A lone tryptophan, near the C-terminus of a YlxR domain-containing protein from a Deltaproteobacteria bacterium, was the most distinctive residue of the target site. Leucines and a proline supplied further nonpolar surface, among many arginines and glutamates.

Target sequence: MSRRHVPIRSCIVCGTKKEKEALLRITLKDGRPVLDRERRMGGRGAYLCPRRECLEGLMKRKERLSYALRRSIPSQDIESFAGGLIREWGEEGE

Starting nanobody sequence: QVQLQESGGGLVQAGGSLRLSCAASGNISRLLYIGWYRQAPGKEREFVAAIILKDITNYADSVKGRFTISRDNAKNTVYLQMNSLKPEDTAVYYCASEATTYWGQGTQVTVSS

In silico complex, binder last:
């Protein structure tokens, strides 16, 4: 019987449960959503599948991030955050 | 539809190194997630490492400091560099894409003492 238990989290957009290492962790820094790239930031986290549908879905369902982080976040900050992730991935020039 | 093909597995002595490759059909730069998982006989498949978006990396605690995941978009390949290998690293290693929606066939890694 395996004793390895990896924490499971739900994507705030699609609801799919994955090991948290397979999800993007989003938290707040100075009231703004940021991607916790090194997974060392404190505070409450929200989790998102690294799939185009879920990145785009966050743009359409902005309330999901505010609810998950228990903070009212201005829509434009969520749009800038999600749009930045989509652009970063889509702007791969290599 | 993404096809993934692992390579680079083999037999190595403890303390040795191997580099696994995951080649993807199509342009790997369009894949937001490439992860490595492993499964030893009689055990559940477990997370090893992932590269997310361009350069975000995550590692299982058991491999931190020994394994490095990297992406080479020009070669359409993700690598898993495995150093300081231990017998408990023996497993079939799989690469996966799209948050584990697509899986490769696996490559055997055997670490002898």
């Amino acid at each position: 019987m395996s004793r390895r238990h990896v924490p499971i989290r739900s994507c705030i957009v699609c609801g799919t449960k994955k090991e948290k290492e397979a999800l993007l962790r989003i938290t707040l820094k100075d009231g703004r959503p940021v991607l916790d790239r090194e997974r060392r930031m404190g505070g409450r986290g929200a989790y998102l599948c690294p799939r185009r549908e879920c990145l785009e879905g966050l743009m359409k369902r902005k309330e999901r991030l505010s609810y998950a982080l228990r903070r009212s976040i201005p829509s434009q900050d969520i749009e800038s955050f999600a749009g930045g992730l989509i652009r970063e991935w889509g702007e791969e020039g290599e | 539809q993404v096809q993934l093909q692992e390579s680079g597995g083999g037999l190595v002595q403890a303390g040795g190194s191997l580099r696994l490759s995951c080649a993807a059909s199509g342009n790997i730069s369009r894949l937001l997630y490439i992860g490595w998982y492993r499964q030893a006989p009689g055990k559940e498949r477990e997370f090893v490492a992932a590269i997310i978006l361009k350069d975000i990396t995550n590692y299982a605690d058991s491999v931190k400091g020994r394994f490095t995941i990297s992406r080479d978009n020009a070669k359409n390949t993700v690598y898993l560099q495995m150093n300081s290998l231990k017998p408990e690293d023996t497993a079939v290693y799989y690469c996966a894409s799209e948050a584990t929606t697509y899986w490769g066939q696996g490559t055997q890694v055997t670490v002898s003492s």

Structures and binding effects alike were computed, so they are plausible estimates rather than measurements. Residues are numbered sequentially along each chain, not by an antibody scheme.

At the outset, the binder's CDR1 lay against target A22, P50 and W89, while CDR2 reached target E21, L24 and R37. Each round mutated the parent, meaning the best design so far, and only improvements were carried forward.

## Round 1: position 99

A to K at position 99, in CDR3, strengthened the modelled interaction and was kept. The alanine had touched target K18 and made a backbone hydrogen bond to it, whereas the lysine found no stable partner. The gain may have been indirect, as binder K54 now met target E88 and binder E98 met target R51.

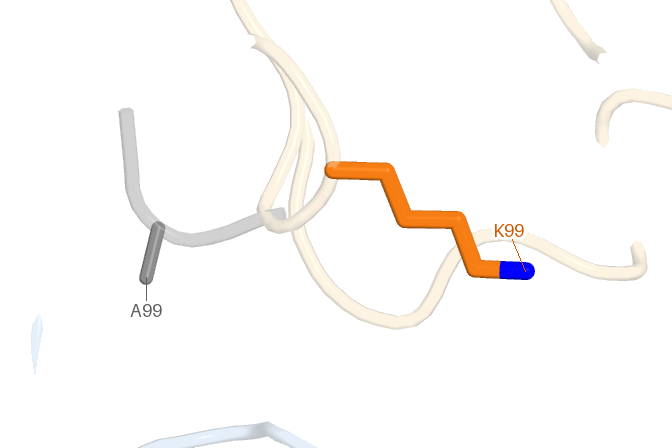
A to K at position 99, with the old binder overlaid on the new pose; close-ups show old side chains in gray, new ones in orange and nearby target residues (none here) in blue. Here and below, any dashes link polar atoms that lie close in one sampled model; the text follows the consensus of the predictions, so the two can differ.

## Round 2: position 31

L to R at position 31, in CDR1, left predicted binding essentially unchanged. Neither side chain engaged the target consistently, which may explain why the added charge mattered little.

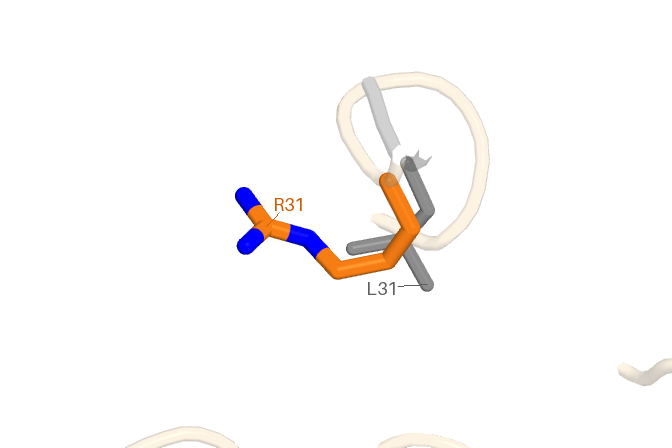
L to R at position 31, with no target residue nearby.

## Round 3: position 52

I to F at position 52, in CDR2, was computed to be strongly unfavorable. The isoleucine had rested on target L24 and P50, and the mutant could not be placed reliably. A rigid ring was probably too bulky for that space.

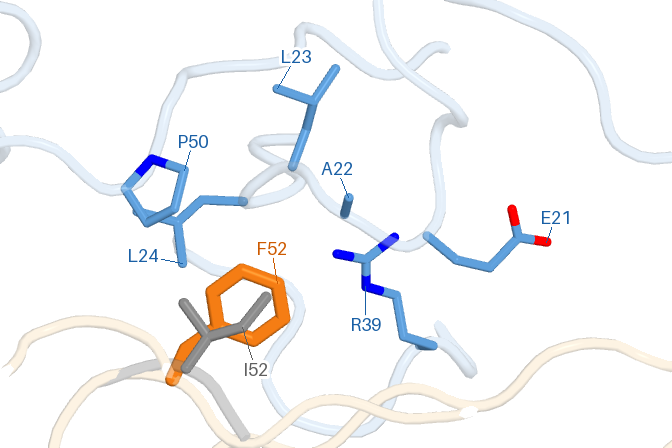
I to F at position 52, with target A22, L24 and P50.

## Round 4: positions 30 and 58

R to H at position 30 and N to Y at position 58 together made the modelled interaction much weaker. Binder R30 had only grazed target G93, but binder N58 had hydrogen-bonded to the backbone of target E21. Losing that bond was a plausible cause, although the mutations were not separated and no dependable structure emerged.

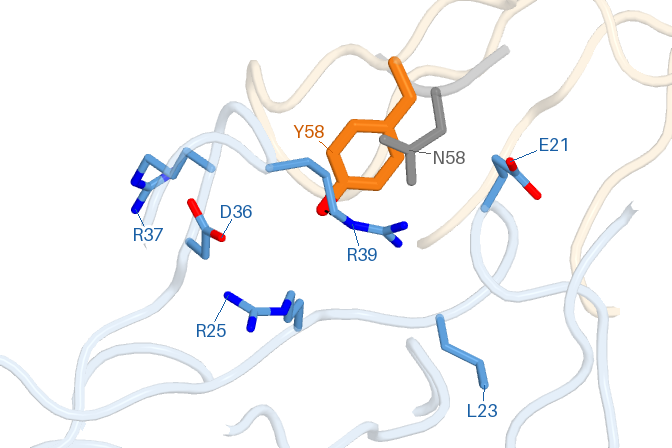
N to Y at position 58, with target E21, R37 and R39.

## Round 5: positions 33 and 34

Y to F at position 33, with I to M at position 34, was computed to be favorable, and both entered the parent. Binder F33 covered target A22 and P50 as the tyrosine had, while neither residue at 34 made lasting contact. Shedding a hydroxyl may have suited this nonpolar patch, though this round alone could not assign credit.

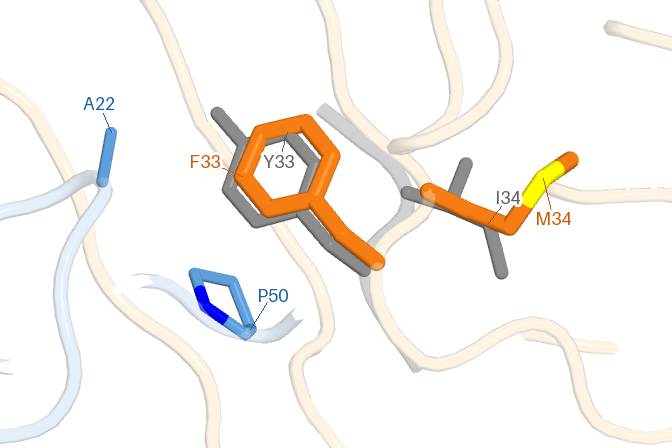
Y to F at position 33 and I to M at position 34, with target A22 and P50.

## Round 6: position 59

Y to R at position 59 was neutral in the prediction. Both residues merely brushed target E21, suggesting a peripheral role for this CDR2 position.

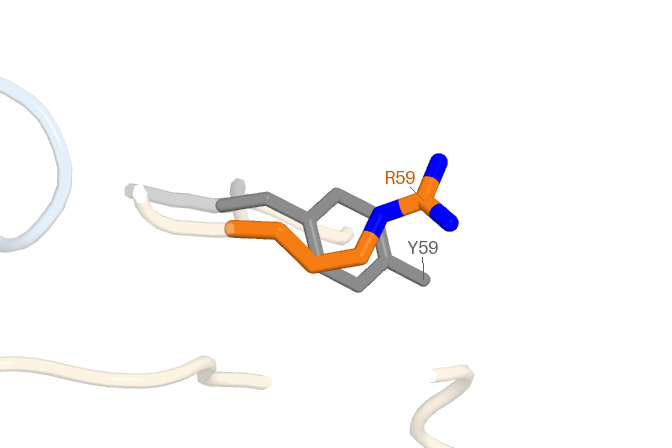
Y to R at position 59, with no target residue close enough to draw.

## Round 7: positions 31 and 53

The modelled interaction held level after L to S at position 31 and L to M at position 53. The serine skimmed target E92, and the methionine extended beyond target L24 to L85 and E88. Its longer, more flexible chain thus reached more surface without evident benefit.

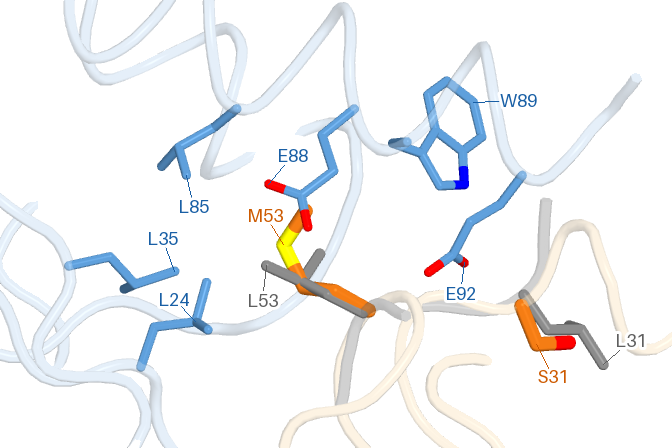
L to S at position 31 and L to M at position 53, with target L24, L85, E88 and E92.

## Round 8: position 30

R to K at position 30 made no appreciable difference to computed binding. The arginine had sat near the like-charged target R52; the lysine formed a salt bridge with target E91 and a backbone hydrogen bond to W89. Competition from water may have limited the value of these polar contacts.

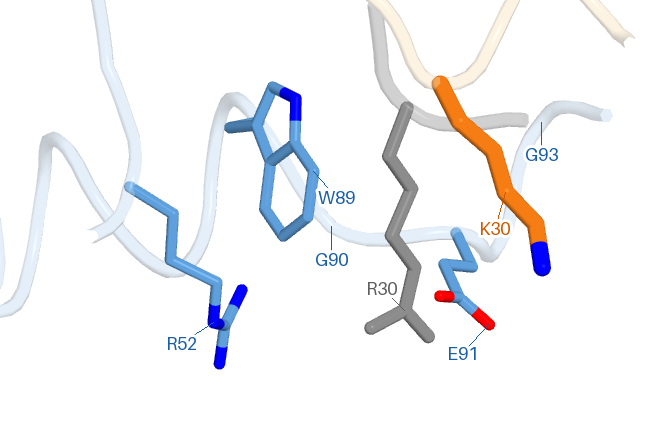
R to K at position 30, with target R52, W89 and E91.

## Round 9: positions 33 and 53

F to Y at position 33, combined with L to D at position 53, greatly weakened the modelled interaction. No trustworthy binding geometry remained. The pair put a hydroxyl where the binder had met target A22 and P50, and a charge where it had met L24; either could be costly to bury.

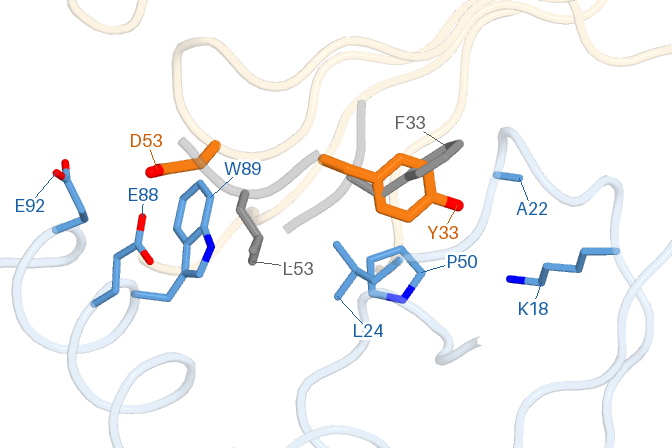
F to Y at position 33 and L to D at position 53, overlaid on the parent's pose, with target A22, L24 and P50.

## Round 10: positions 33, 53 and 98

F to L at position 33, L to M at position 53 and E to R at position 98 were jointly computed to be very unfavorable. The binder's placement became uncertain. Methionine had been tolerated in round 7, so likelier causes were the loss of the ring over target A22 and P50, or the new positive charge beside target R51.

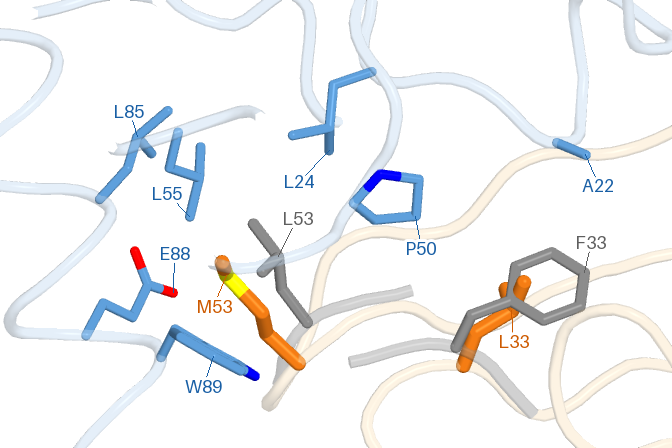
F to L at position 33 and L to M at position 53, with target A22, L24 and P50.

## Round 11: position 59

With Y to L at position 59, predicted binding stayed about the same. The glancing contact with target E21 disappeared, again suggesting that it contributed little.

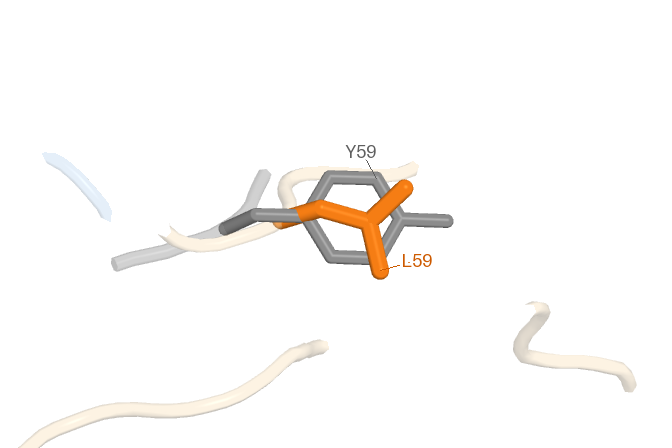
Y to L at position 59, with no target residue nearby.

## Round 12: positions 33 and 99

F to Y at position 33 and K to G at position 99 left the modelled interaction far weaker. No convincing complex was found. Binder K99 had lacked a stable partner, but glycine might have loosened CDR3, while tyrosine again altered the ring facing target A22 and P50.

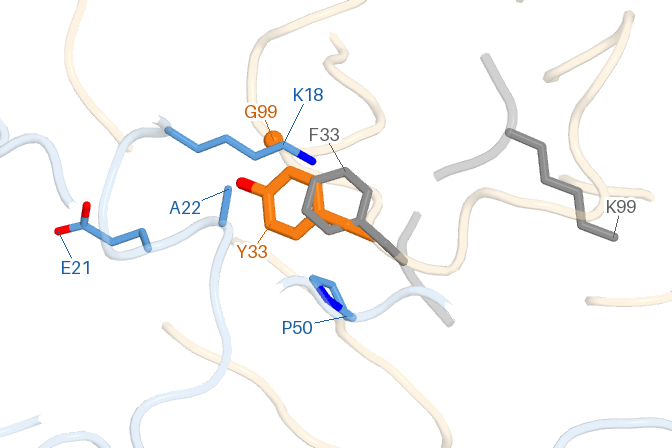
F to Y at position 33 and K to G at position 99, with target K18, A22 and P50.

## Round 13: position 33

F to Y at position 33 alone was computed to be strongly unfavorable. One hydroxyl, added to the ring that had covered target A22 and P50, left the binder without a reliable placement and could have accounted for rounds 9 and 12. Yet the earliest designs had accommodated Y33 alongside binder I34, so any cost of burying it probably depended on its surroundings.

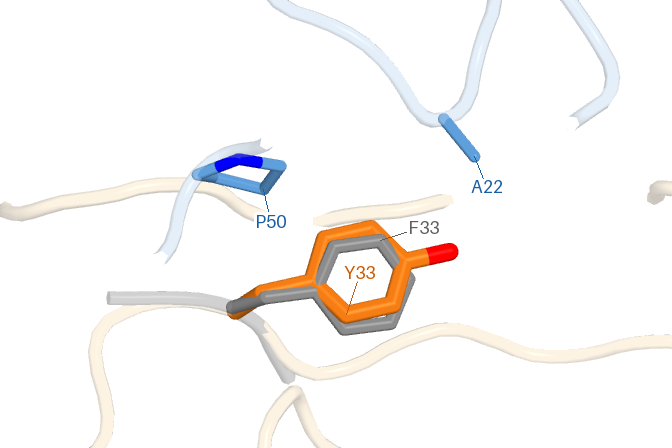
F to Y at position 33, with target A22 and P50.

## Round 14: positions 29 and 32

After S to Q at position 29 and L to Y at position 32, the modelled interaction grew stronger, and both were retained. Position 29 stayed out of steady contact. The larger tyrosine kept the leucine's contacts with target P50, R51, L55 and W89 and added R52. Binder R30, L31 and K54 also gained contacts with target W89, so a closer fit around the tryptophan may have helped.

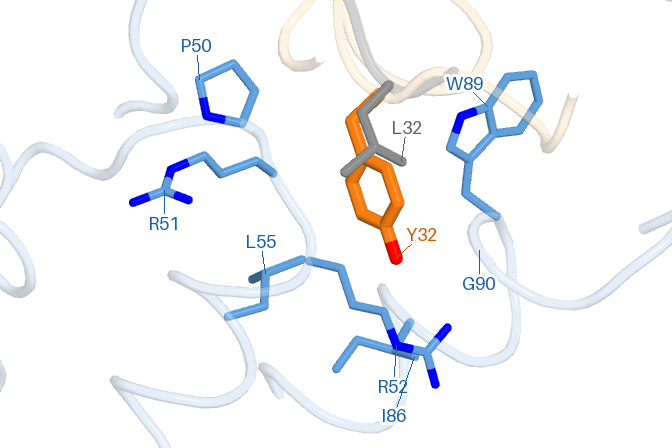
L to Y at position 32, with target P50, R51, R52, L55 and W89.

## Round 15: positions 32 and 98

Y to L at position 32, with E to D at position 98, was computed to be unfavorable. The leucine lost target R52, and the shorter aspartate scarcely reached target R51, on which the glutamate had rested. Several binder contacts with target W89 also lapsed. Either mutation could have been responsible.

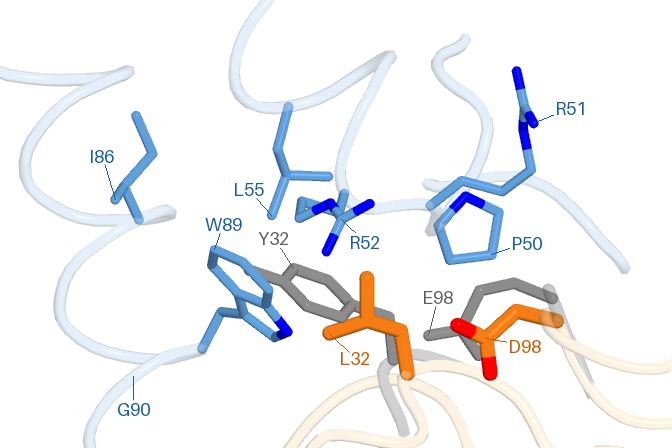
Y to L at position 32 and E to D at position 98, with target R51, R52 and W89.

## Round 16: positions 31, 32 and 57

L to R at position 31, Y to L at position 32 and T to L at position 57 strengthened the modelled interaction and gave a new parent. Position 31 exchanged a backbone hydrogen bond to target W89 for a salt bridge with E94, despite lying near target R52. Binder L32 kept all the tyrosine's partners, position 57 still had none, and binder K54 paired with target E88. The salt bridges may have helped, but R31 had been neutral in round 2, implying that any benefit depended on context.

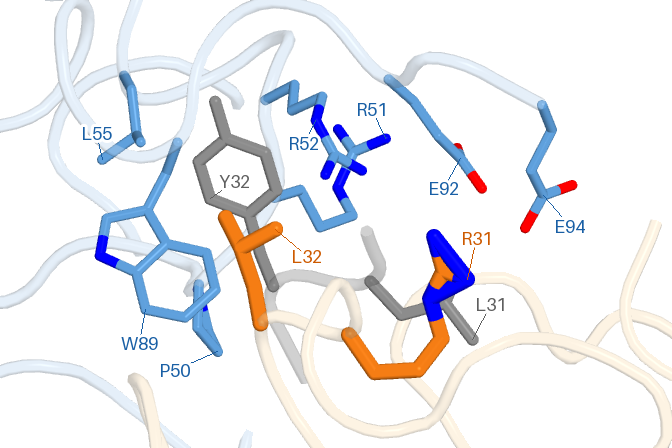
L to R at position 31 and Y to L at position 32, with target R52, W89 and E94.

## Round 17: positions 32 and 56

L to F at position 32 and I to H at position 56 were computed to be highly unfavorable. The phenylalanine kept the leucine's contacts and added target G90. The histidine stayed on target R37, hydrogen-bonded to its backbone and reached L35. Apart from the lost salt bridge between binder K54 and target E88, the contacts offered little explanation.

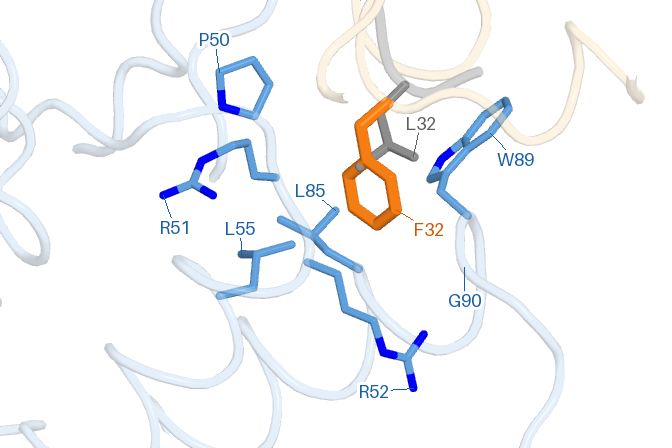
L to F at position 32, with target P50, W89 and G90.

## Round 18: positions 52 and 53

I to F at position 52, with L to V at position 53, sharply weakened the modelled interaction. The original pair had spanned target A22, L24, P50 and W89; the mutant had no well-defined placement. Phenylalanine alone had been similarly damaging in round 3, leaving the shorter valine's effect unknown.

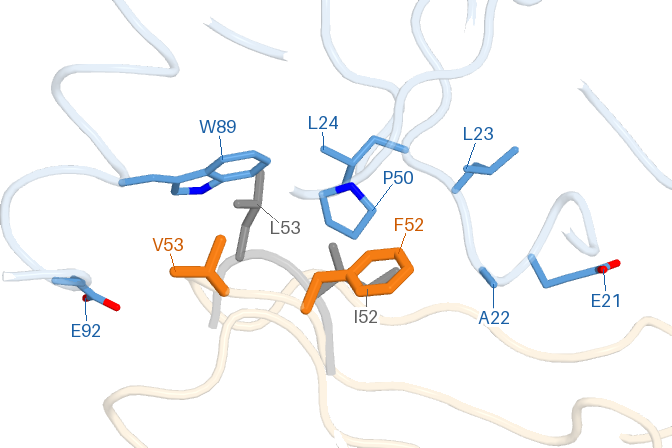
I to F at position 52 and L to V at position 53, with target A22, L24, P50 and W89.

## What the predictions favored

The best design came from round 16, with predicted binding far stronger than at the start. It carried the new residues Q29, R31, F33, M34, L57 and K99.

Final sequence: QVQLQESGGGLVQAGGSLRLSCAASGNIQRRLFMGWYRQAPGKEREFVAAIILKDILNYADSVKGRFTISRDNAKNTVYLQMNSLKPEDTAVYYCASEKTTYWGQGTQVTVSS

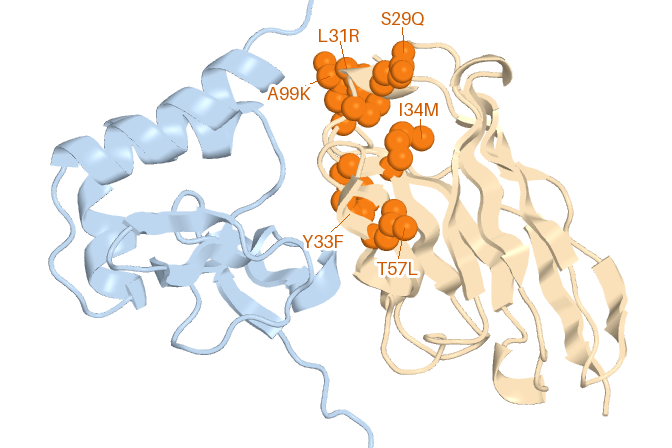
The final complex, with the target pale blue, the binder pale orange and side chains that differ from the start as orange spheres.

The predictions favored a nonpolar binder core: F33 on target A22 and P50, I52 on target A22, L24 and P50, and leucine or methionine at 53 on target L24. Leucine or tyrosine at 32 fitted against target P50 and W89, depending on accompanying mutations.

Around this core, the favored design paired binder R31, K54, D55 and E98 with target E94, E88, R37 and R52, respectively, while binder N58 hydrogen-bonded to the backbone of target E21. Binder positions 31 and 59 tolerated varied side chains.

The clearest things to avoid were phenylalanine at 52 and, alongside binder M34, tyrosine at 33. Aspartate at 53, histidine at 56, tyrosine at 58 and replacements of binder E98 also warranted caution, although each was computed to be unfavorable only in combination with other mutations.